Client: The target is an HTH cro/C1-type domain-containing protein from Eubacteriales, possibly just one domain of it.

Target sequence: MTSKSLLVVSAEKVQIKMAEHCMNPYDLCSKAGISSPSYQRIIKTGNCKISTLGKIAKALDVPVTDIIQEAIAIADNGN

Starting nanobody, numbered sequentially: EVQLVESGGGVVQPGGSLRLSCVASRIDSSLELMAWYRQTPGNQRDWLATIIGSGTTRYADSVKGRFTVSRDNAKNTVYLQMNSLRPEDTALYYCRDLPNDYWGQGTLVTVSS

Computed backbone of the complex, before any changes:
Amino acid sequence: MTSKSLLVVSAEKVQIKMAEHCMNPYDLCSKAGISSPSYQRIIKTGNCKISTLGKIAKALDVPVTDIIQEAIAIADNGN
Amino acid sequence: EVQLVESGGGVVQPGGSLRLSCVASRIDSSLELMAWYRQTPGNQRDWLATIIGSGTTRYADSVKGRFTVSRDNAKNTVYLQMNSLRPEDTALYYCRDLPNDYWGQGTLVTVSS
Repeated sequence: MTSKSLLVVSAEKVQIKMAEHCMNPYDLCSKAGISSPSYQRIIKTGNCKISTLGKIAKALDVPVTDIIQEAIAIADNGN
Repeated sequence: EVQLVESGGGVVQPGGSLRLSCVASRIDSSLELMAWYRQTPGNQRDWLATIIGSGTTRYADSVKGRFTVSRDNAKNTVYLQMNSLRPEDTALYYCRDLPNDYWGQGTLVTVSS
């Protein structure tokens, strides 16, 4: 998978869902099985593997579509 | 160093109103993603409302229609307007900076006749 991935994590939507579940970053990382550095990078950049996106969505009990940005120019920045 | 300071709590009769304030001092945070919570003794903190940079708001079902969150960027302040207060709204109320996971000290609201 390349920088042309059509799916970019929305830090805002993730953090909103974390708030609604009363989770802090440690809680999310623990439940999703991801490292704190990975979480911080994902929140900062939106970039992550599709498998990691699935882990986050499962931890937040939402479909992945609730925590992504639209597949847009960011994913298609080469053009 | 981040400091969030809640204020505006107090004692109010059922049906009354209060407006809570959360002032962000010395924060290089944009206040772009802030939330309000409340907590009663022995229980987890309950999420109440979130406001984001666009001004979009979200509310827990228990407070929807009665509570309104707003922001005044010029004052680095987020507000929680609480109307039609009920005894079950009695709690310690906190604001939270979601991106940085900072919390205030809380302000106590007591709804009692």

Consultant: Every structure and effect here is computed, by comparing predicted interfaces, rather than measured.

Client: In the binder's CDR3, Arg96 hydrogen-bonds to the backbone of target Met23, and Leu98 rests on target Ala19. Do arginine 96 to tyrosine and leucine 98 to glutamate make a better binder?

Consultant: No, a far worse one by prediction, with no reliable pose. A charge beside the target's nonpolar alanine may be costly, though either substitution could be responsible.

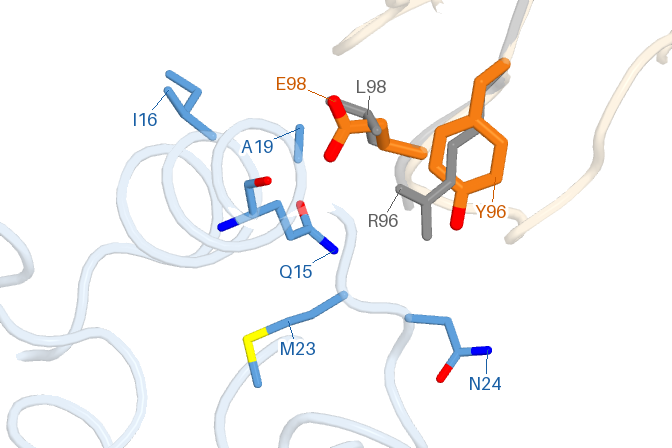
Leucine 98 to glutamate and arginine 96 to tyrosine near target Ala19 and Met23, with old side chains gray, new ones orange and target residues blue. Only one of the repeated predictions is pictured each time, with dashes for its possible hydrogen bonds; the text counts only contacts that most of the models share.

Client: Binder Leu33 in CDR1 and Ile52 in CDR2 both touch target Glu12 and Ile16, and Leu33 also reaches target Gln15. With leucine 33 to alanine and isoleucine 52 to lysine, is binding tighter or looser?

Consultant: Much looser, the prediction says, and the binder's placement is uncertain. Together they probably remove too much hydrophobic cover from target Ile16.

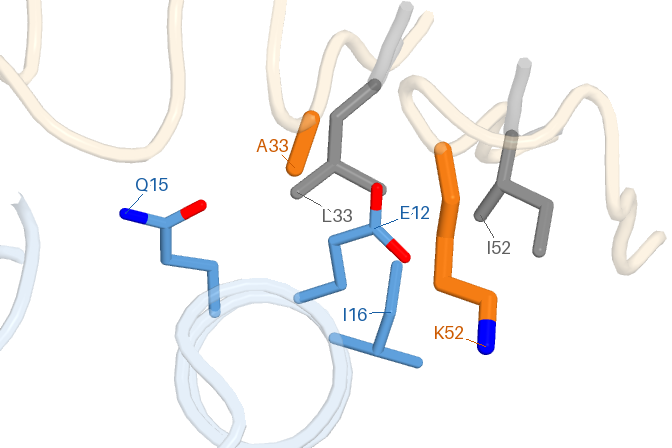
Leucine 33 to alanine and isoleucine 52 to lysine beside target Glu12, Gln15 and Ile16.

Client: Binder Arg58 in CDR2 forms a salt bridge with target Glu20 but sits near the like-charged target Lys17. What happens with arginine 58 to isoleucine, plus leucine 98 to asparagine over target Ala19?

Consultant: Predicted binding is roughly unchanged, so the reference, our best design so far, stays. Ile58 lies against target Ile16, and Asn98 still meets target Ala19. Losing the salt bridge may be offset by new packing and less repulsion.

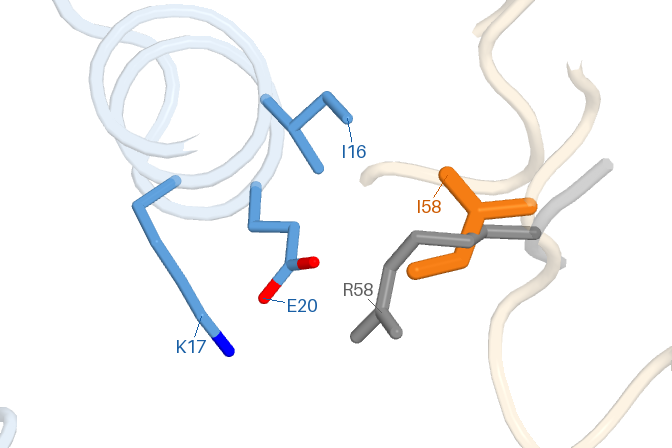
Arginine 58 to isoleucine near target Ile16, Lys17 and Glu20.

Client: Binder Asp101 in CDR3 leans on target Pro25. If the binder carries aspartate 101 to lysine, with arginine 58 to leucine at that salt bridge, does binding get stronger?

Consultant: No, it is predicted to weaken sharply, with no dependable pose. The earlier isoleucine mutant copes without the bridge, so I suspect leucine's shape or the charge reversal at 101.

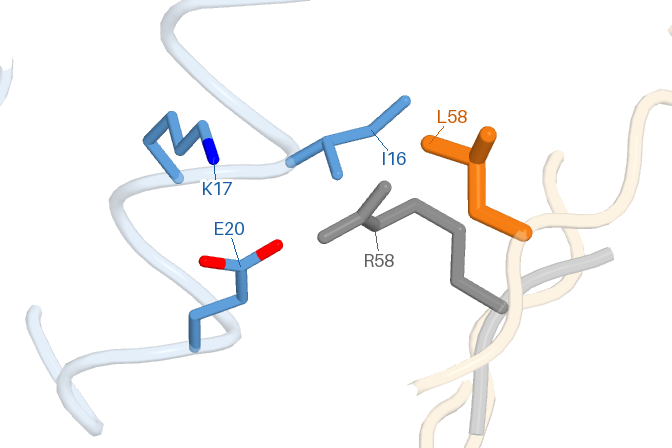
Arginine 58 to leucine near target Ile16, Lys17 and Glu20.

Client: Evaluate leucine 33 to glutamate, where the binder touches target Glu12, Gln15 and Ile16, with aspartate 101 to serine by target Pro25.

Consultant: This mutant probably falls far below the reference, and no convincing complex emerges. Glu33 would put a negative charge near both an acid and a hydrophobic side chain on the target, a plausible double penalty.

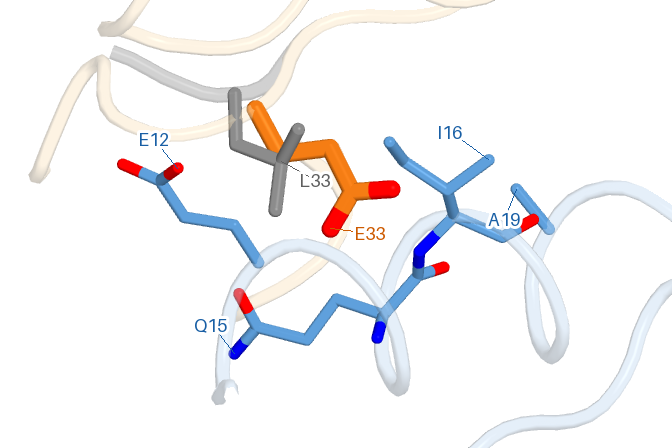
Leucine 33 to glutamate among target Glu12, Gln15, Ile16 and Ala19.

Client: Do leucine 33 to valine and isoleucine 52 to valine, both facing target Glu12 and Ile16, make a better binder?

Consultant: Yes, in the prediction they do, and this becomes the reference. Val33 touches only target Gln15, while Val52 keeps both contacts. Binder Ser54 gains a hydrogen bond to target Glu12, Asp101 gains one to target Asn24, and Leu98 reaches target Met18. Smaller side chains that remain hydrophobic may let the loops settle closer.

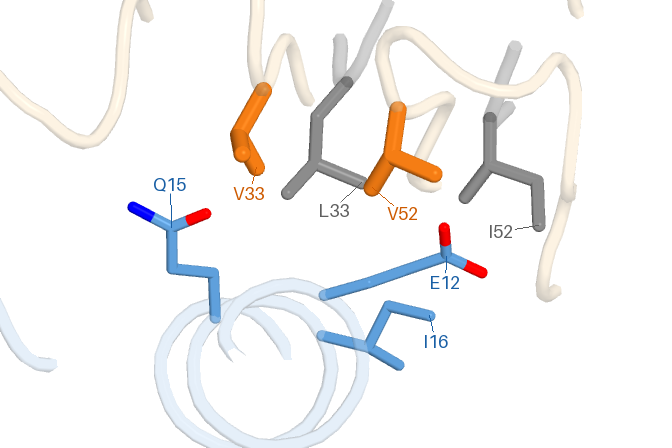
Leucine 33 to valine and isoleucine 52 to valine beside target Glu12, Gln15 and Ile16.

Client: Binder Val52 sits on target Glu12 and Ile16, while Pro99 in CDR3 grazes target Gln15 and Pro25. Do valine 52 to phenylalanine and proline 99 to isoleucine tighten or loosen binding?

Consultant: They are expected to loosen it greatly, leaving the pose in doubt. An aromatic ring may be too bulky against the target helix, though the CDR3 substitution could contribute.

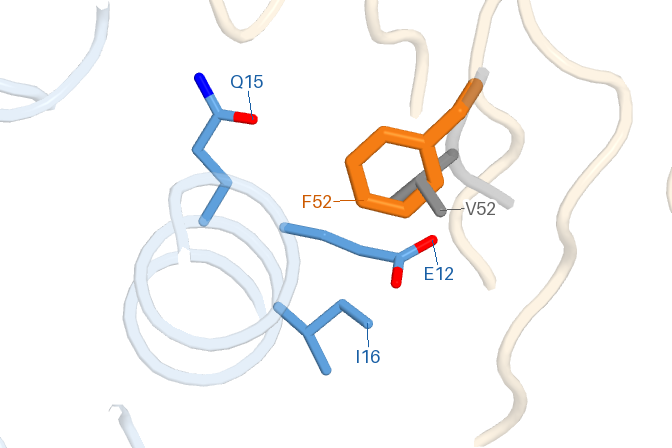
Valine 52 to phenylalanine beside target Glu12, Gln15 and Ile16.

Client: Binder Thr56 in CDR2 hydrogen-bonds to target Glu12, and Leu98 covers target Met18 and Ala19. What happens with threonine 56 to arginine and leucine 98 to glutamate?

Consultant: Predicted binding gets much weaker, with no settled pose. Arginine could in principle pair with target Glu12, but it may be too long here, and Glu98 again brings charge to a nonpolar patch.

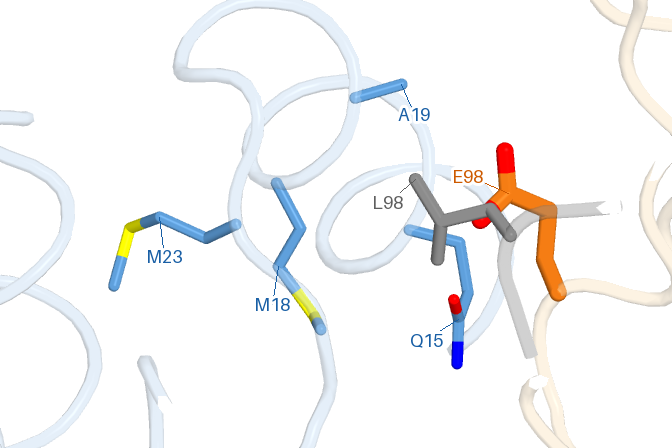
Leucine 98 to glutamate near target Gln15, Met18 and Ala19.

Client: Binder Val33 contacts target Gln15, and Arg96 bonds to the backbone of target Met23. Would valine 33 to aspartate with arginine 96 to threonine strengthen binding?

Consultant: No, modelled binding drops steeply, and no trustworthy pose appears. This second acid at 33 may be as unwelcome as the first, and threonine is probably too short to reach the target backbone.

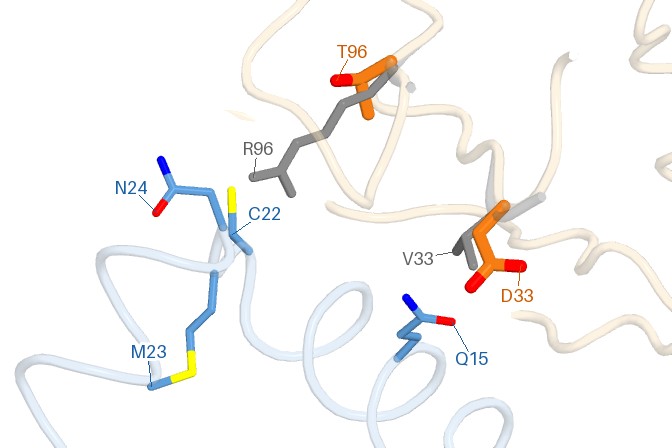
Valine 33 to aspartate and arginine 96 to threonine near target Gln15 and Met23.

Client: Binder Ser54 hydrogen-bonds to target Glu12, and Arg58 now touches target Ile16 as well as pairing with target Glu20. How do serine 54 to asparagine and arginine 58 to leucine compare with the reference?

Consultant: They probably underperform it badly, and the binder cannot be placed reliably. Leu58 appears in two poor mutants, which makes it a suspect, but it never appears alone.

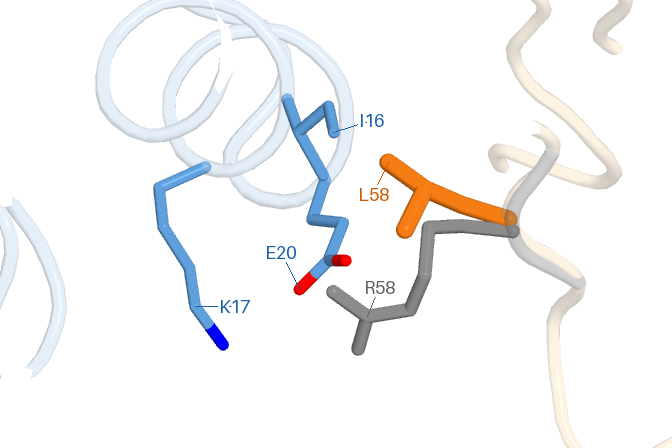
Arginine 58 to leucine near target Ile16, Lys17 and Glu20.

Client: Binder Ala35 in CDR1 just brushes target Ala19, and Asp101 bonds to and lies against target Asn24. Do alanine 35 to serine and aspartate 101 to serine make a better binder?

Consultant: Yes, a far better one by prediction, and it is the new reference. Ser35 and Ser101 only skim those same residues, and binder Arg96 trades its backbone bond from target Met23 to Cys22. The contacts don't explain the gain. Ser101's presence does point to Glu33 as the trouble in their earlier pairing.

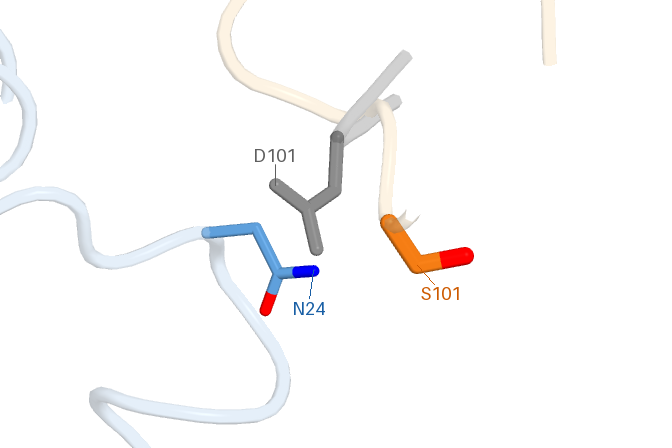
Aspartate 101 to serine beside target Asn24.

Client: Binder Ser35 is at the edge of target Ala19, and Thr56 both touches and bonds to target Glu12. With serine 35 to tyrosine and threonine 56 to isoleucine, is binding tighter or looser?

Consultant: Far looser in the prediction, with no credible pose. Tyrosine may crowd a space suited to small residues, and isoleucine lacks the hydroxyl for that hydrogen bond.

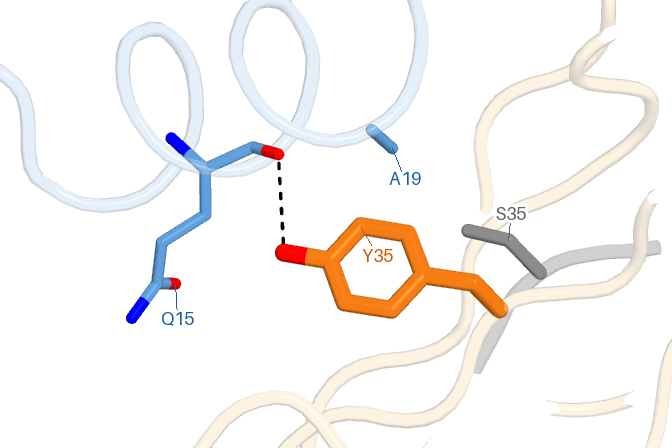
Serine 35 to tyrosine near target Gln15 and Ala19.

Client: What happens with threonine 56 to asparagine, at the bond to target Glu12, and arginine 96 to isoleucine, at the bond to target Cys22's backbone?

Consultant: Computed binding gets much weaker. Asn56 keeps the hydrogen bond but loses the packing, and Ile96 makes no lasting contact. Threonine's shape may matter alongside its hydroxyl, or position 96 may dislike a branched residue.

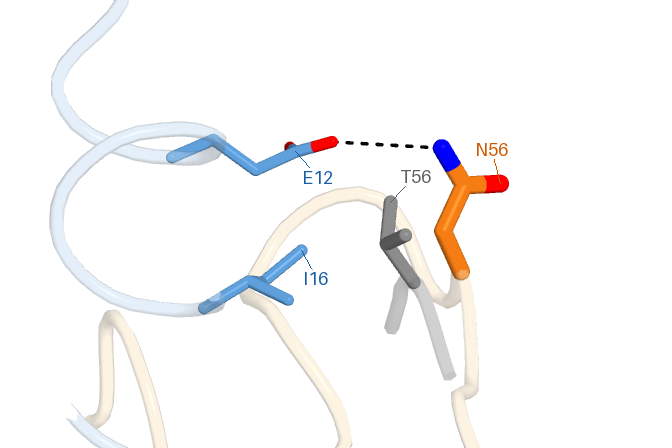
Threonine 56 to asparagine near target Glu12 and Ile16.

Client: Binder Arg96 has that backbone bond, and Pro99 lightly touches target Asn24 and Pro25. Would arginine 96 to lysine with proline 99 to methionine strengthen binding?

Consultant: No, predicted binding stays about the same, and the reference stands. Lys96 has no stable target contact, but Met99 settles on target Pro25 and binder Trp103 meets target Cys22. Either the new packing compensates, or a long, positive residue at 96 matters more than its bond.

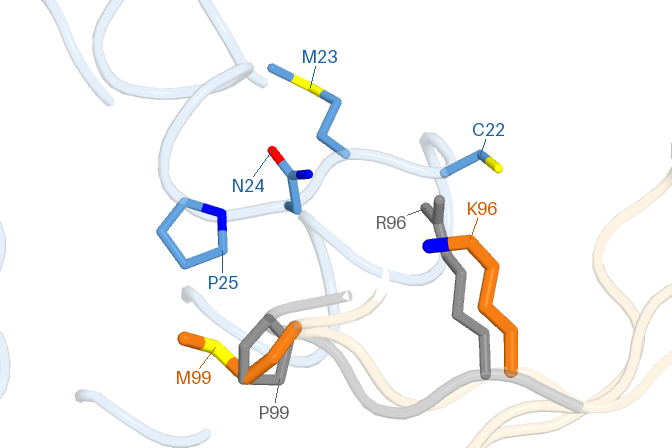
Proline 99 to methionine and arginine 96 to lysine near target Cys22, Asn24 and Pro25.

Client: Evaluate serine 35 to alanine, next to target Ala19, with leucine 98 to tyrosine, where the binder now spans target Gln15, Met18 and Ala19.

Consultant: It probably underperforms the reference by a wide margin. Ala35 still brushes target Ala19, while Tyr98 keeps only target Met18. The ring may fit this patch poorly, but the mutant also undoes half of an earlier gain.

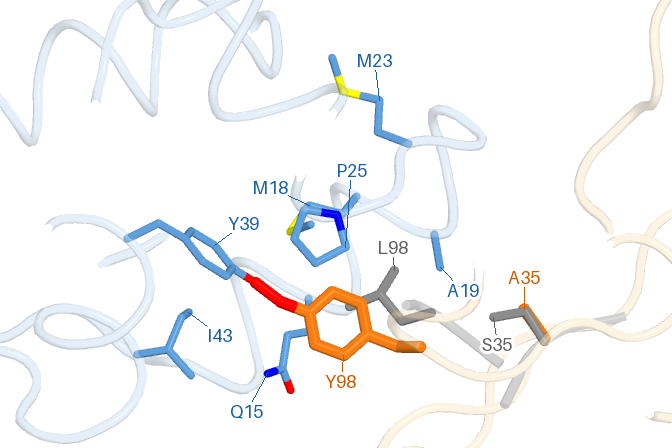
Leucine 98 to tyrosine and serine 35 to alanine near target Gln15, Met18 and Ala19.

Client: Do valine 33 to leucine, at target Gln15, and leucine 98 to glutamate, over target Gln15, Met18 and Ala19, make a better binder?

Consultant: No, the predicted binder is much worse and lacks a reliable pose. The starting design docks with Leu33, whereas every Glu98 mutant loses its pose, so the charge is the likelier cause.

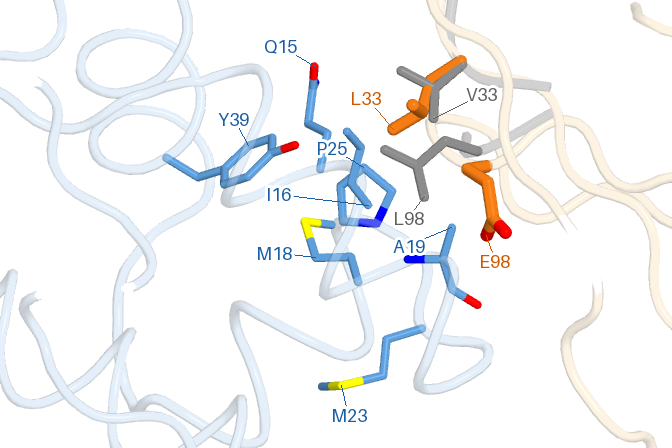
Leucine 98 to glutamate and valine 33 to leucine near target Gln15, Ile16, Met18 and Ala19.

Client: Binder Ser54 bonds to target Glu12, and Pro99 skims target Asn24 and Pro25. Do serine 54 to valine and proline 99 to histidine bind more tightly or more loosely?

Consultant: More tightly, by prediction, so both are carried forward. Val54 makes no consistent contact, while His99 rests on target Pro25. Rings often stack well on proline, which may explain the gain, and the serine's bond appears dispensable.

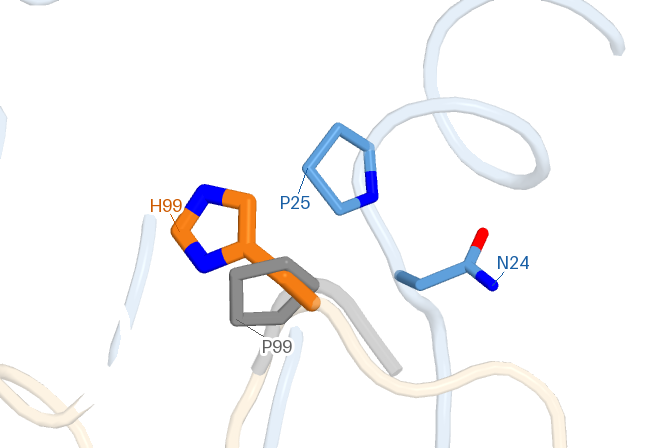
Proline 99 to histidine beside target Asn24 and Pro25.

Client: Binder Thr56 still holds target Glu12, and Leu98 covers target Gln15, Met18 and Ala19. What happens with threonine 56 to alanine and leucine 98 to tyrosine?

Consultant: Predicted binding falls a long way. Ala56 hardly reaches target Glu12. Tyr98 keeps target Gln15 and Met18, adds Pro25 and hydrogen-bonds to target Tyr39, but leaves Ala19. Those additions apparently cannot repay what the two positions lose.

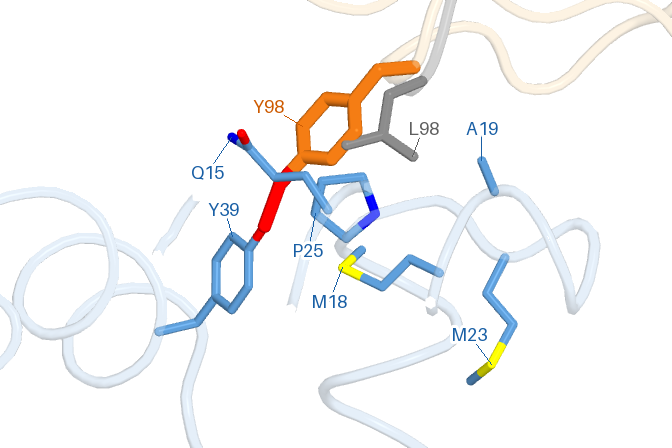
Leucine 98 to tyrosine among target Met18, Ala19, Pro25 and Tyr39.

Client: At those same contacts, would threonine 56 to proline with leucine 98 to tyrosine strengthen binding?

Consultant: No, it is expected to weaken greatly. Pro56 touches target Glu12 without a hydrogen bond, and Tyr98 lies on target Met18 and Pro25. Every Tyr98 mutant leaves target Ala19, suggesting that the ring is too large to sit there.

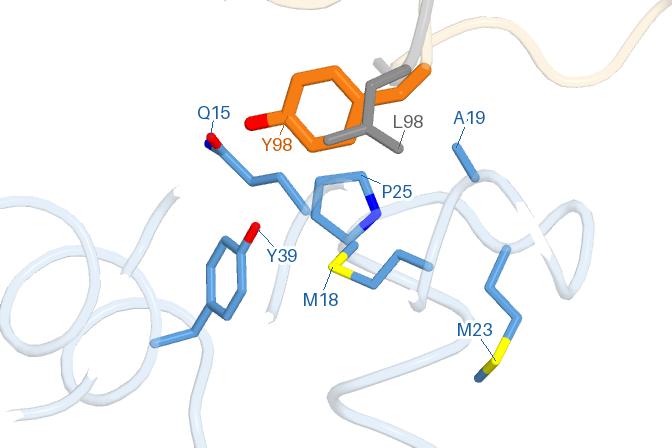
Leucine 98 to tyrosine near target Met18, Ala19 and Pro25.

Client: Which design is best overall?

Consultant: The one carrying Val33, Ser35, Val52, Val54, His99 and Ser101. It is predicted to bind far better than the start, with a confidently modelled interface.

Its sequence: EVQLVESGGGVVQPGGSLRLSCVASRIDSSLEVMSWYRQTPGNQRDWLATIVGVGTTRYADSVKGRFTVSRDNAKNTVYLQMNSLRPEDTALYYCRDLHNSYWGQGTLVTVSS

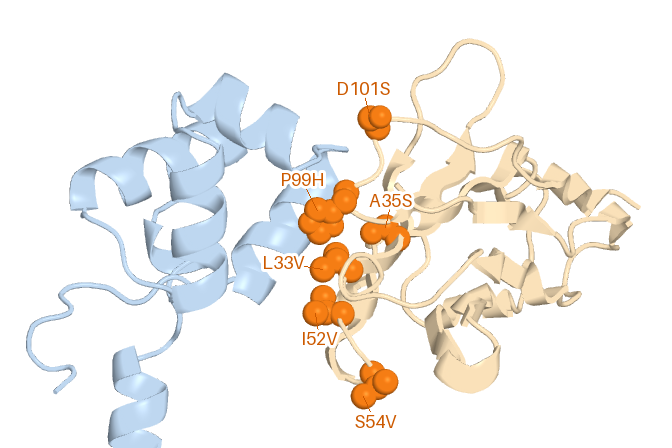
The final complex, with the target pale blue, the binder pale orange and side chains that differ from the start as orange spheres.

Client: What does this target want from a binder?

Consultant: The predictions favor compact, mostly nonpolar side chains along the target helix from Glu12 to Glu20. Binder Val33 meets target Gln15, Val52 covers target Glu12 and Ile16, and Leu98 spans target Gln15, Met18 and Ala19. Thr56 supplies both packing and a hydrogen bond at target Glu12, while Arg58 ends up against target Ile16.

In the binder's framework, Tyr37 bonds to target Ala19's backbone and touches target Cys22, and Trp47 lies on target Glu20, though neither is varied here. At the neighboring target loop, binder His99 rests on Pro25 and the backbone of binder Asn100 bonds to Asn24. Small serines are favored at binder positions 35 and 101, and arginine or lysine at 96.

Since substitutions always come in pairs, individual blame is an inference. With that caution, the predictions argue against acids at binder positions 33 and 98, aromatic bulk at 35, 52 and 98, lysine at 52 or 101, leucine at 58, and replacing Thr56.